# Reshaping a minibinder against a putative quinol monooxygenase

The target is a putative quinol monooxygenase from Anaerotignum, or possibly one domain of it.

Target sequence: MVVLIAKNTVKEGLQQEFLKLAKEMTVKTRQEKGCISYDLASDQSDAQVFYFIEKYQDEKAVEFHRATEYFRTLVPQIGALRVKPSEVSTCTVVE

Starting binder: SLRAAALAFASRPTVENAVRLYEALRAAGMSEDEASRIIARELERLIDRMSPEELRKQKDFIYGFLSGALEAGFEAFEEVLERLEERARQ

This is the structural model for those sequences.
């Protein structure tokens, strides 16, 4: 079981544009057979910061997610709204 | 249509029009790699033609898009990033 925590720092004033694309990613990713959960969270201390908190059955499920057409078209659009590349932690579930 | 999407991107090279063109190329049977190379070439031509003021206004969005495209595995955009950095130094 694999957990991804992807921190996205969004440009000032572009949060609504980001959330529109991020919601589309969330809805589509939740339909993947290997996706256990997919949550979009806002940082309570920084209005520019959002997290994707993702759980997949295994690394093959992560590879499937990254090969989808919507991933490959949404990620460049989301990238244009960030101040820097996403910061991703890849975790194995301990407990 | 493919022709309409190509004309739209050429006249207004926005992220939305880039995605629209990509999707049209894919629907026409091109591979992801082929479609992305076409968009990368058109974006490179745009960067070459921008005035310094246009480049200054658009640089951050273009960097973000290119970074995201590389994150998504589109290698064709690596040369476009290098081109943008060259223009930004001038």
């Amino acid at each position: 079981m694999v957990v991804l925590i992807a921190k996205n720092t969004v440009k000032e004033g572009l949060q609504q544009e980001f959330l529109k694309l991020a919601k589309e990613m969330t809805v589509k990713t939740r339909q993947e057979k290997g996706c256990i959960s997919y949550d979009l969270a806002s940082d309570q201390s920084d209005a520019q910061v959002f997290y994707f908190i993702e759980k997949y059955q295994d690394e093959k499920a992560v590879e499937f997610h990254r090969a989808t057409e919507y991933f490959r078209t949404l990620v460049p659009q989301i990238g244009a709204l960030r101040v820097k590349p996403s910061e991703v932690s890849t975790c194995t579930v301990v407990e | 249509s493919l022709r309409a999407a190509a004309l739209a991107f050429a006249s207004r090279p926005t992220v939305e029009n880039a995605v629209r063109l990509y999707e049209a190329l894919r629907a026409a049977g091109m591979s992801e790699d082929e479609a992305s190379r076409i968009i990368a070439r058109e974006l490179e031509r745009l960067i070459d033609r921008m005035s310094p003021e246009e480049l200054r206004k658009q640089k951050d969005f273009i960097y973000g898009f290119l970074s995201g495209a590389l994150e998504a595995g589109f290698e064709a955009f690596e040369e476009v990033l290098e081109r943008l950095e060259e223009r930004a130094r001038q």

Every structure and outcome here is a computer prediction, with no laboratory measurement behind it.

## The binder's helices and the target's Glu69

The first variant combines Ala28→Ser and Glu44→Arg in the binder and is predicted to be beneficial. These positions, in helices 2 and 3, make no lasting contact with the target before or after, so contacts do not explain the gain. Both changes enter the template, the best design so far, on which each new variant is built.

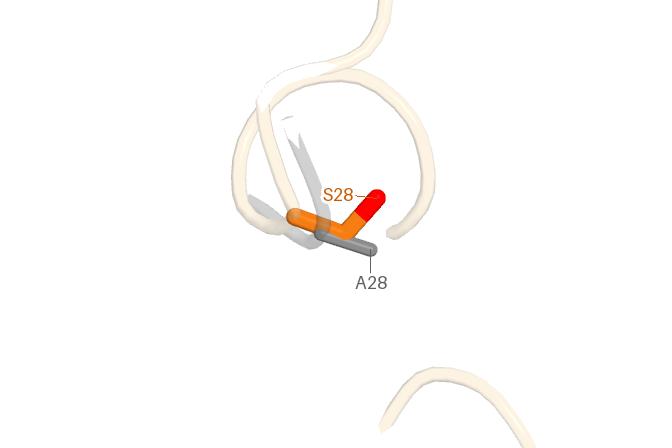
Ala28→Ser, with no target residue near enough to draw; close-ups show old side chains gray, new ones orange and target residues blue. Throughout, dashed lines are the polar contacts of just the one model drawn; the description keeps to bonds found in a majority of the models.

Arg26→Val with Phe65→Leu ranks far lower than the template. Valine has no charge and cannot keep Arg26's salt bridge to the target's Glu69, which now has the binder's Glu23, a like charge, nearby. Leu65 still rests on target Pro76. The missing bridge plausibly hurts, though the smaller side chain at 65 may too.

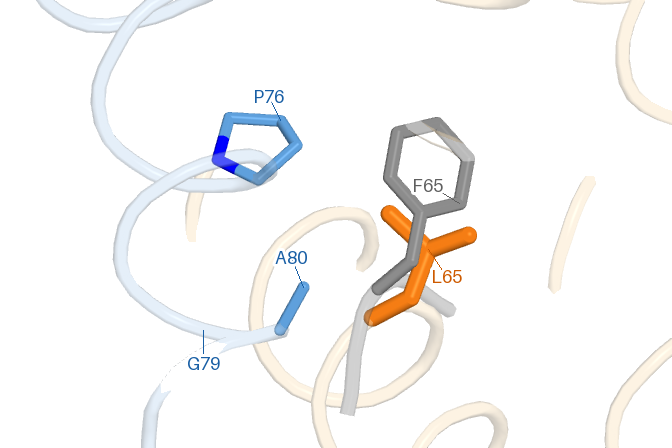
Phe65→Leu beside target Pro76, Gly79 and Ala80.

## Helix 4 and the binder's loops

Glu71→Asp plus Gly73→Leu is predicted to be strongly deleterious. In the template, Glu71 of helix 4 lies against the target's Val75, forms a salt bridge with its Arg82 and hydrogen-bonds to its Ser86. The variant has no reliable docking arrangement. Aspartate may be too short for those partners, and leucine may strain the loop at 73.

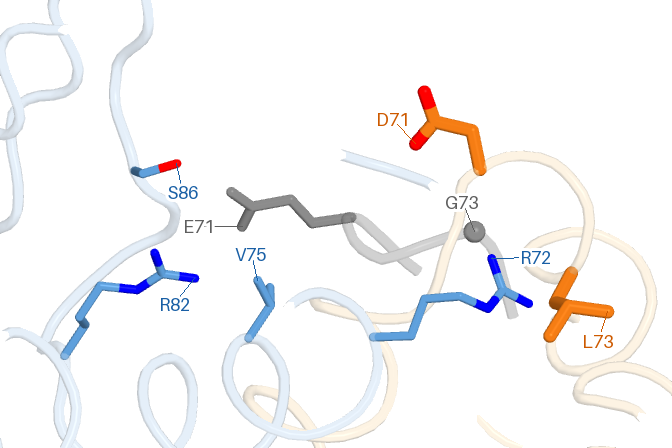
Glu71→Asp and Gly73→Leu overlaid on the template's pose, with target Arg72, Val75, Arg82 and Ser86.

Met30→Arg and Lys59→Arg together rank higher, and both are carried forward. Neither the loop position 30 nor the helical position 59 holds a steady target contact, so any effect is presumably indirect. Elsewhere, the binder's Tyr22 gains a hydrogen bond to target Glu69, its Glu32 settles against that same residue, and its Asp33 forms a salt bridge with target Arg72.

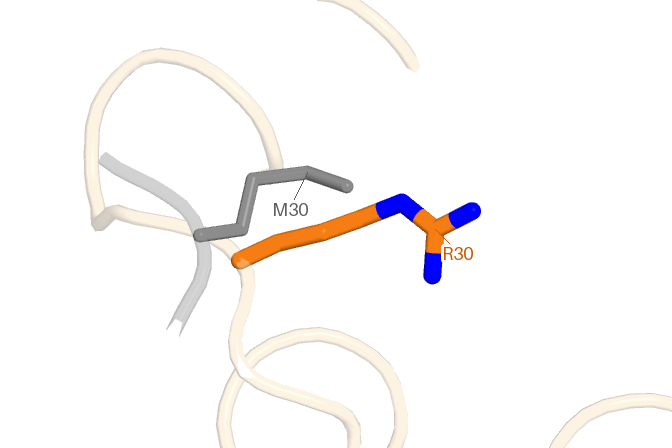
Met30→Arg, with no target residue close enough to appear.

With Phe65→Arg and Gly73→Met, the design ranks much lower, and its placement becomes uncertain. Phe65 offers a nonpolar face to the target's Pro76, where a charge is probably unwelcome. Gly73 hydrogen-bonds through its backbone to target Arg72, and a side chain could disturb that geometry.

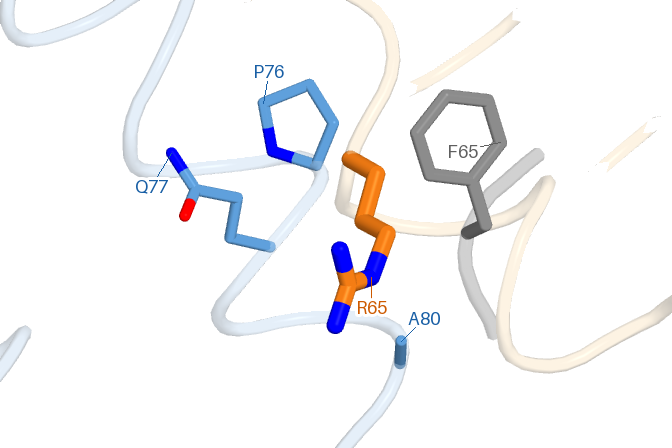
Phe65→Arg superimposed on the template's pose, near target Pro76, Gln77 and Ala80.

Ala72→Trp paired with Gly73→Glu is also predicted to be highly deleterious. The template's Ala72 nestles against the target's Arg72, Val75 and Pro76, with a backbone hydrogen bond to the arginine. No dependable complex emerges. Tryptophan is likely too large here, although the glycine is lost as well.

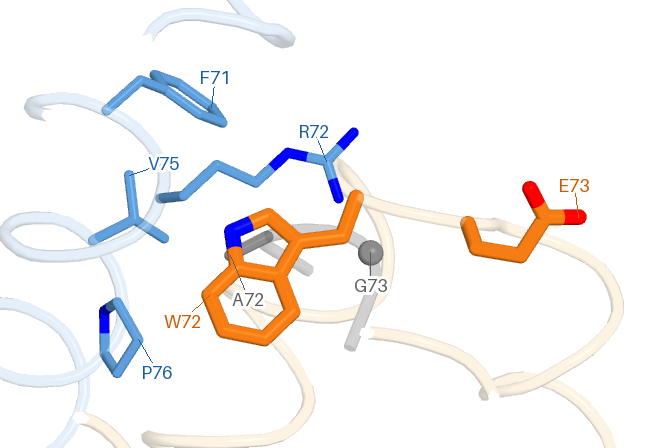
Ala72→Trp among target Phe71, Arg72, Val75 and Pro76.

Combining Val19→Trp with Gly68→Leu ranks far lower. The binder's Val19 sits against target Gln77, while Gly68 only grazes target Val75, Pro76 and Arg82. Such light contact can look like a gap to fill, but the variant docks unconvincingly, suggesting that one or both sites lack room.

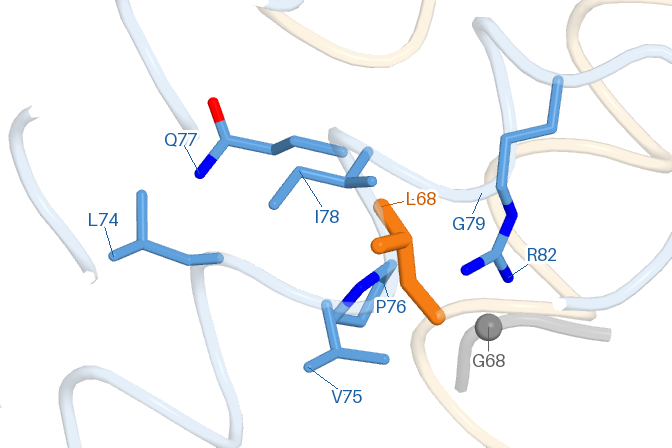
Gly68→Leu laid onto the template's pose, facing target residues Leu74 through Gly79 and Arg82.

## Around the target's Glu69, Arg72 and Pro76

Tyr22→Phe with Phe65→Leu is predicted to be deleterious. Tyr22, in helix 2, hydrogen-bonds to the target's Glu69 and leans on both it and Thr73. Phenylalanine lacks the hydroxyl and merely brushes Thr73, while Leu65 keeps its contact with target Pro76. The hydroxyl may help seat the ring, but its effect cannot be separated from the leucine's.

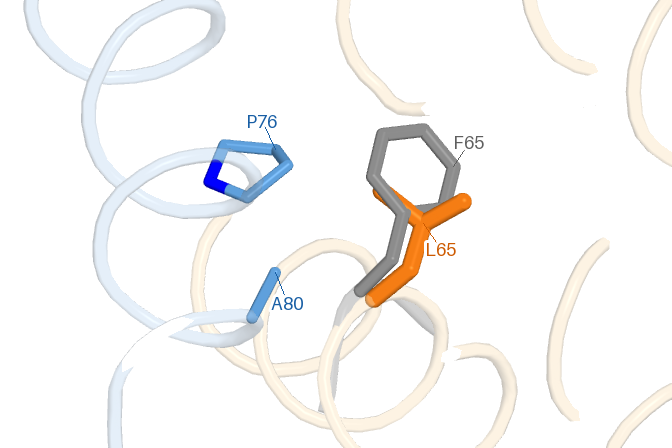
Phe65→Leu next to target Pro76 and Ala80.

The pair Asp33→Leu and Ala72→Gly ranks much lower, with no trustworthy binding mode. Leucine removes Asp33's salt bridge to target Arg72. Glycine removes the methyl group from a closely packed site and tends to loosen helices. Either could be responsible.

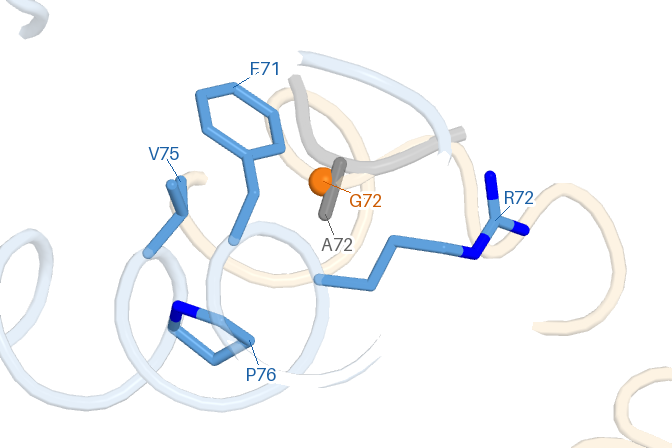
Ala72→Gly with target Phe71, Arg72, Val75 and Pro76.

Tyr22→Asn and Asp60→Gln give a lower-ranking variant. Asn22 hydrogen-bonds to the target's Gln77 instead of Glu69, and Gln60 reaches the backbone of target Val83, whereas Asp60 only skims target Lys11. The binder appears to shift: its Phe9 and Pro13 find contacts, but Val15 and Val19 leave target Gln77, and Glu32 loses its salt bridge to target Arg72. The new contacts apparently do not repay the old.

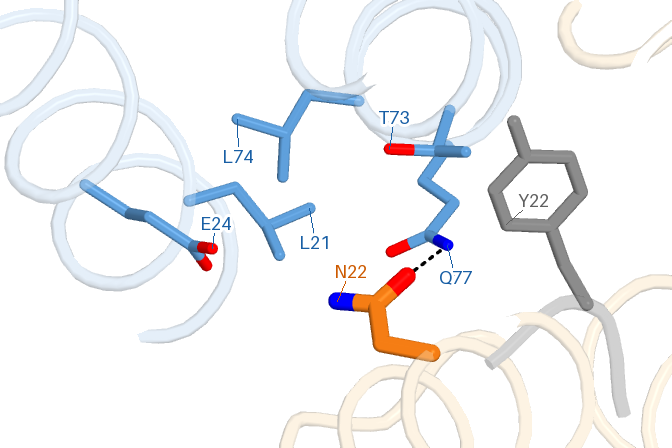
Tyr22→Asn, with the old binder laid onto the new pose, near target Leu21, Glu24, Thr73, Leu74 and Gln77.

Ile39→Ala alongside Phe65→Leu is predicted to be strongly deleterious. Position 39 has no steady target contact and Leu65 still meets target Pro76, yet the binder's Tyr22 loses its hydrogen bond to target Glu69 and its packing on Thr73. Ile39 may support the fold from helix 3. Leu65 is also suspect, since every variant containing it ranks lower.

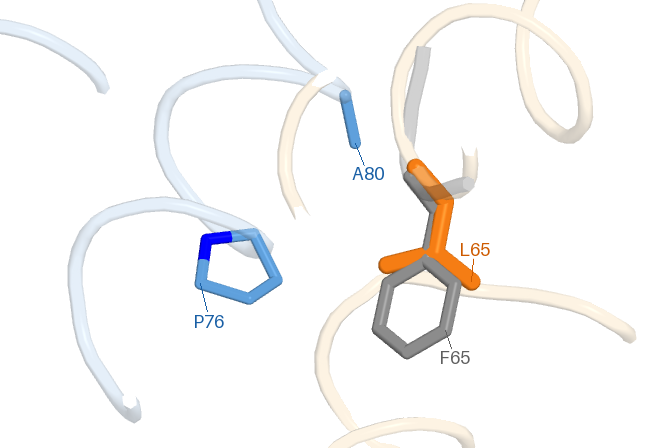
Phe65→Leu facing target Pro76 and Ala80.

When Arg26→Val comes with Ala69→Phe, the design ranks far lower and cannot be placed reliably. The salt bridge to target Glu69 is again impossible. The binder's Ala69 already touches target Pro76, so a phenyl ring there may push the helices apart.

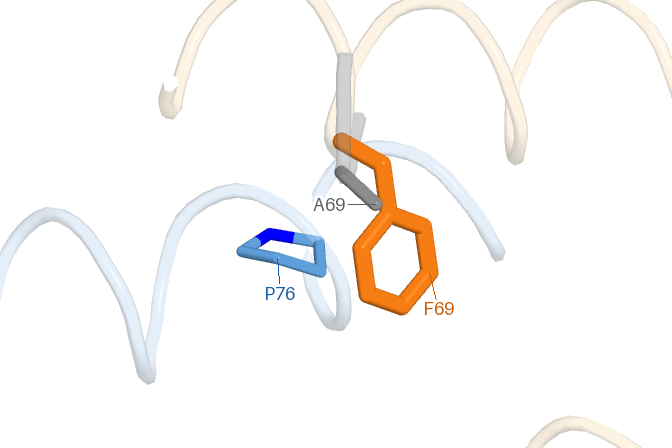
Ala69→Phe beside target Pro76.

## The face toward the target's Pro76 and Gln77

Phe65→Trp plus Ala72→Glu is predicted to be very deleterious. Both template residues contact the target's Pro76, and the variant finds no convincing fit. Tryptophan may crowd the proline, while glutamate brings length and charge into a tight, largely nonpolar site.

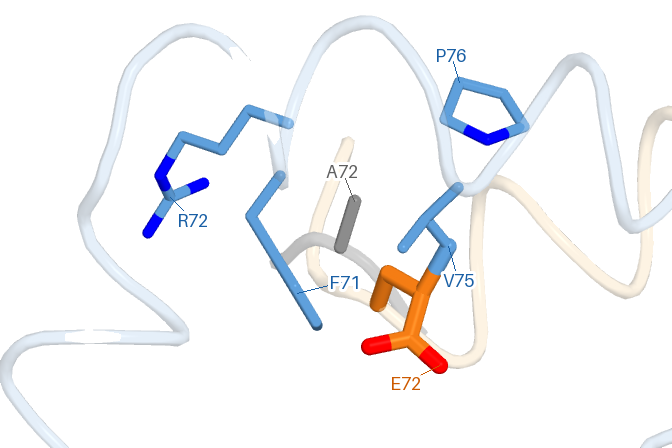
Ala72→Glu amid target Phe71, Arg72, Val75 and Pro76.

Val15→Ala with Gly68→Arg ranks much lower, again without a dependable pose. Alanine offers less surface than Val15 to the target's Gln77. Arginine, like leucine earlier, adds bulk at 68, consistent with helix 4 passing too close to the target for a large side chain.

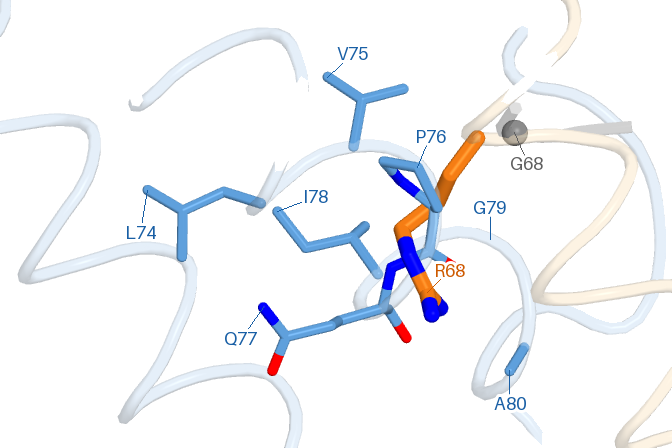
Gly68→Arg overlaid on the template's pose, against target residues Leu74 through Ala80.

Leu25→Ala and Tyr63→Glu are predicted to be beneficial, and both join the template. These positions in helices 2 and 4 have no steady target contact in either form, and the binder's Ala72 even loses its contact with target Val75. The contacts leave this improvement unexplained.

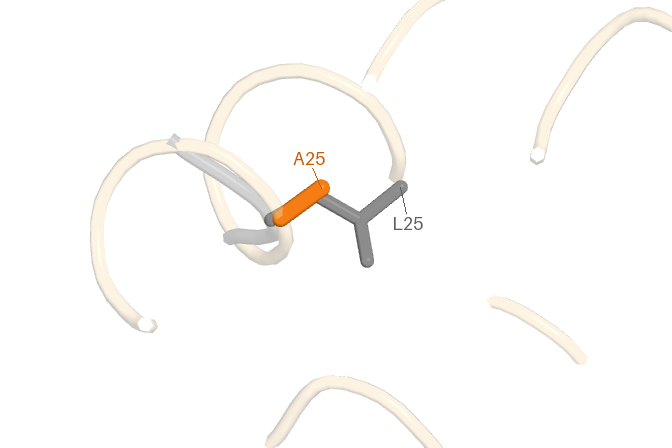
Leu25→Ala, with no target residue within drawing range.

## Around the target's Arg72 and Val75

Asp33→Ser together with Glu71→Asp ranks far lower. Ser33 gives up the salt bridge to target Arg72. Asp71 keeps its charge but no longer pairs with target Arg82, and only grazes Val75 and Ser86, suggesting that reach matters as well as charge. The binder's Gly73 also loses its backbone hydrogen bond.

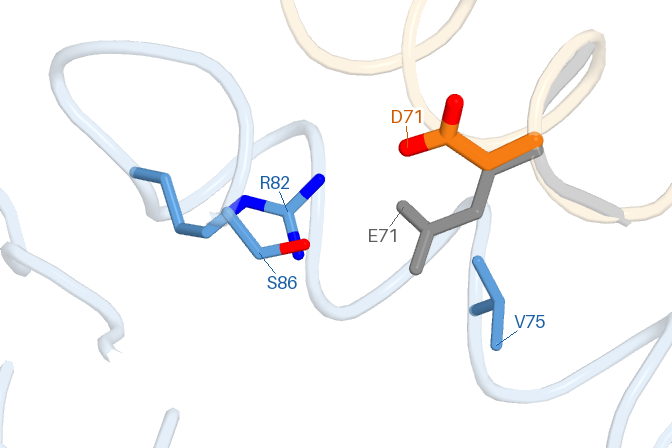
Glu71→Asp near target Val75, Arg82 and Ser86.

The variant carrying Val15→Met and Gly73→Val is predicted to be strongly deleterious, and its docking is uncertain. Methionine may fit the target's Gln77 less neatly than valine does. Every replacement of the binder's Gly73 has come with an unreliable pose, hinting that this loop needs glycine's backbone freedom, though none is tested alone.

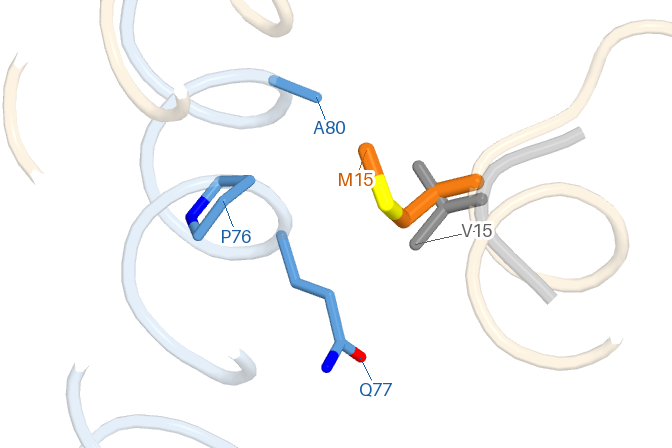
Val15→Met with target Pro76, Gln77 and Ala80.

Glu32→Gln with Ala72→Ile ranks much lower. Gln32 avoids the like-charge encounter with target Glu69, but trades its salt bridge to target Arg72 for hydrogen bonds. Ile72 adds contacts with target Phe71 and Val75. Meanwhile the binder's Asp33 loses its salt bridge and its Ala69 leaves target Pro76, so the extra bulk may displace neighboring contacts.

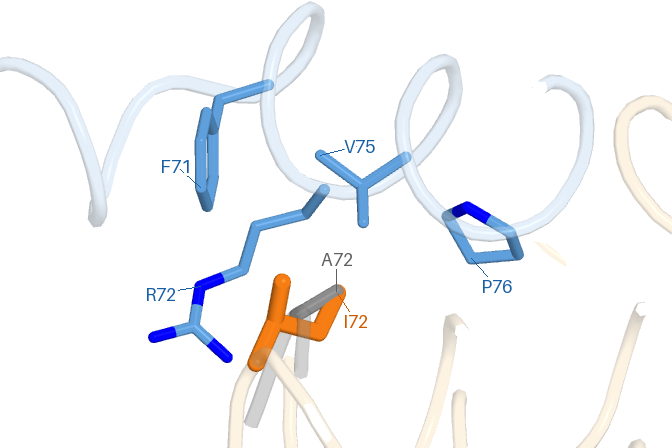
Ala72→Ile among target Phe71, Arg72, Val75 and Pro76.

Ser67→Pro combined with Ala72→Val is predicted to be deleterious. Ser67's faint contacts with target Arg82 and Pro85 disappear, and proline may distort helix 4. Val72 reaches target Phe71 and Val75, but the binder's Gly73 loses its backbone hydrogen bond to target Arg72. Once more, added packing at 72 does not come with a better result.

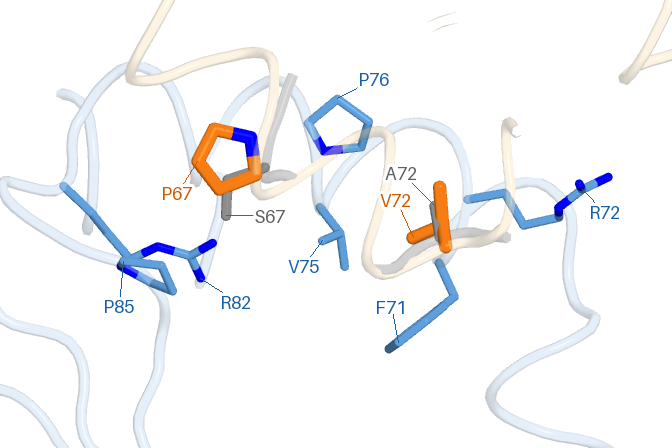
Ala72→Val and Ser67→Pro with target Phe71, Arg72, Val75, Pro76, Arg82 and Pro85.

## The interface as a whole

The best design carries Leu25→Ala, Ala28→Ser, Met30→Arg, Glu44→Arg, Lys59→Arg and Tyr63→Glu. It ranks far higher than the starting binder and has a confidently predicted interface, although none of these positions steadily contacts the target.

Final binder: SLRAAALAFASRPTVENAVRLYEAARASGRSEDEASRIIARELRRLIDRMSPEELRKQRDFIEGFLSGALEAGFEAFEEVLERLEERARQ

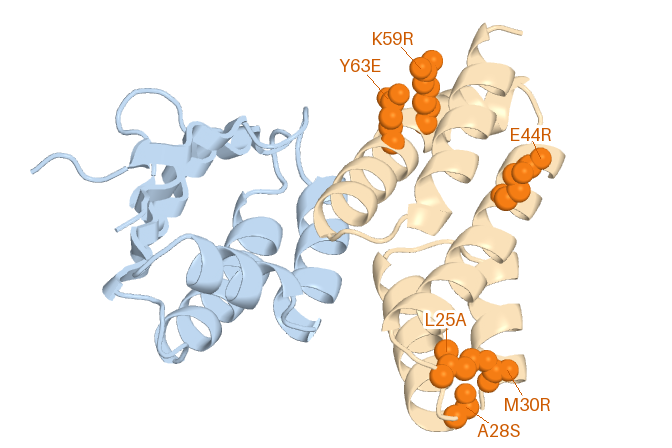
The final complex, with the target pale blue, the binder pale orange and side chains that differ from the start as orange spheres.

Because changes come in pairs, the preferences at single positions are inferences. The predictions favor a binder that matches the target's charges: Arg26 and the Tyr22 hydroxyl for target Glu69, acidic Glu32 and Asp33 for target Arg72, and the full length of Glu71 for target Arg82 and Ser86.

They also favor a close nonpolar fit. The binder's Val15 and Val19 meet target Gln77, its Phe61 covers target Ala80, its Phe65 and Ala69 rest on target Pro76, and its Phe74 lies against target Arg72. Small residues suit the closest approach, with glycine at binder positions 68 and 73 and alanine at 69 and 72. The predictions argue against adding bulk there, removing salt bridges, replacing Phe65 or putting proline in helix 4, and favor keeping these contacts while varying positions away from the interface.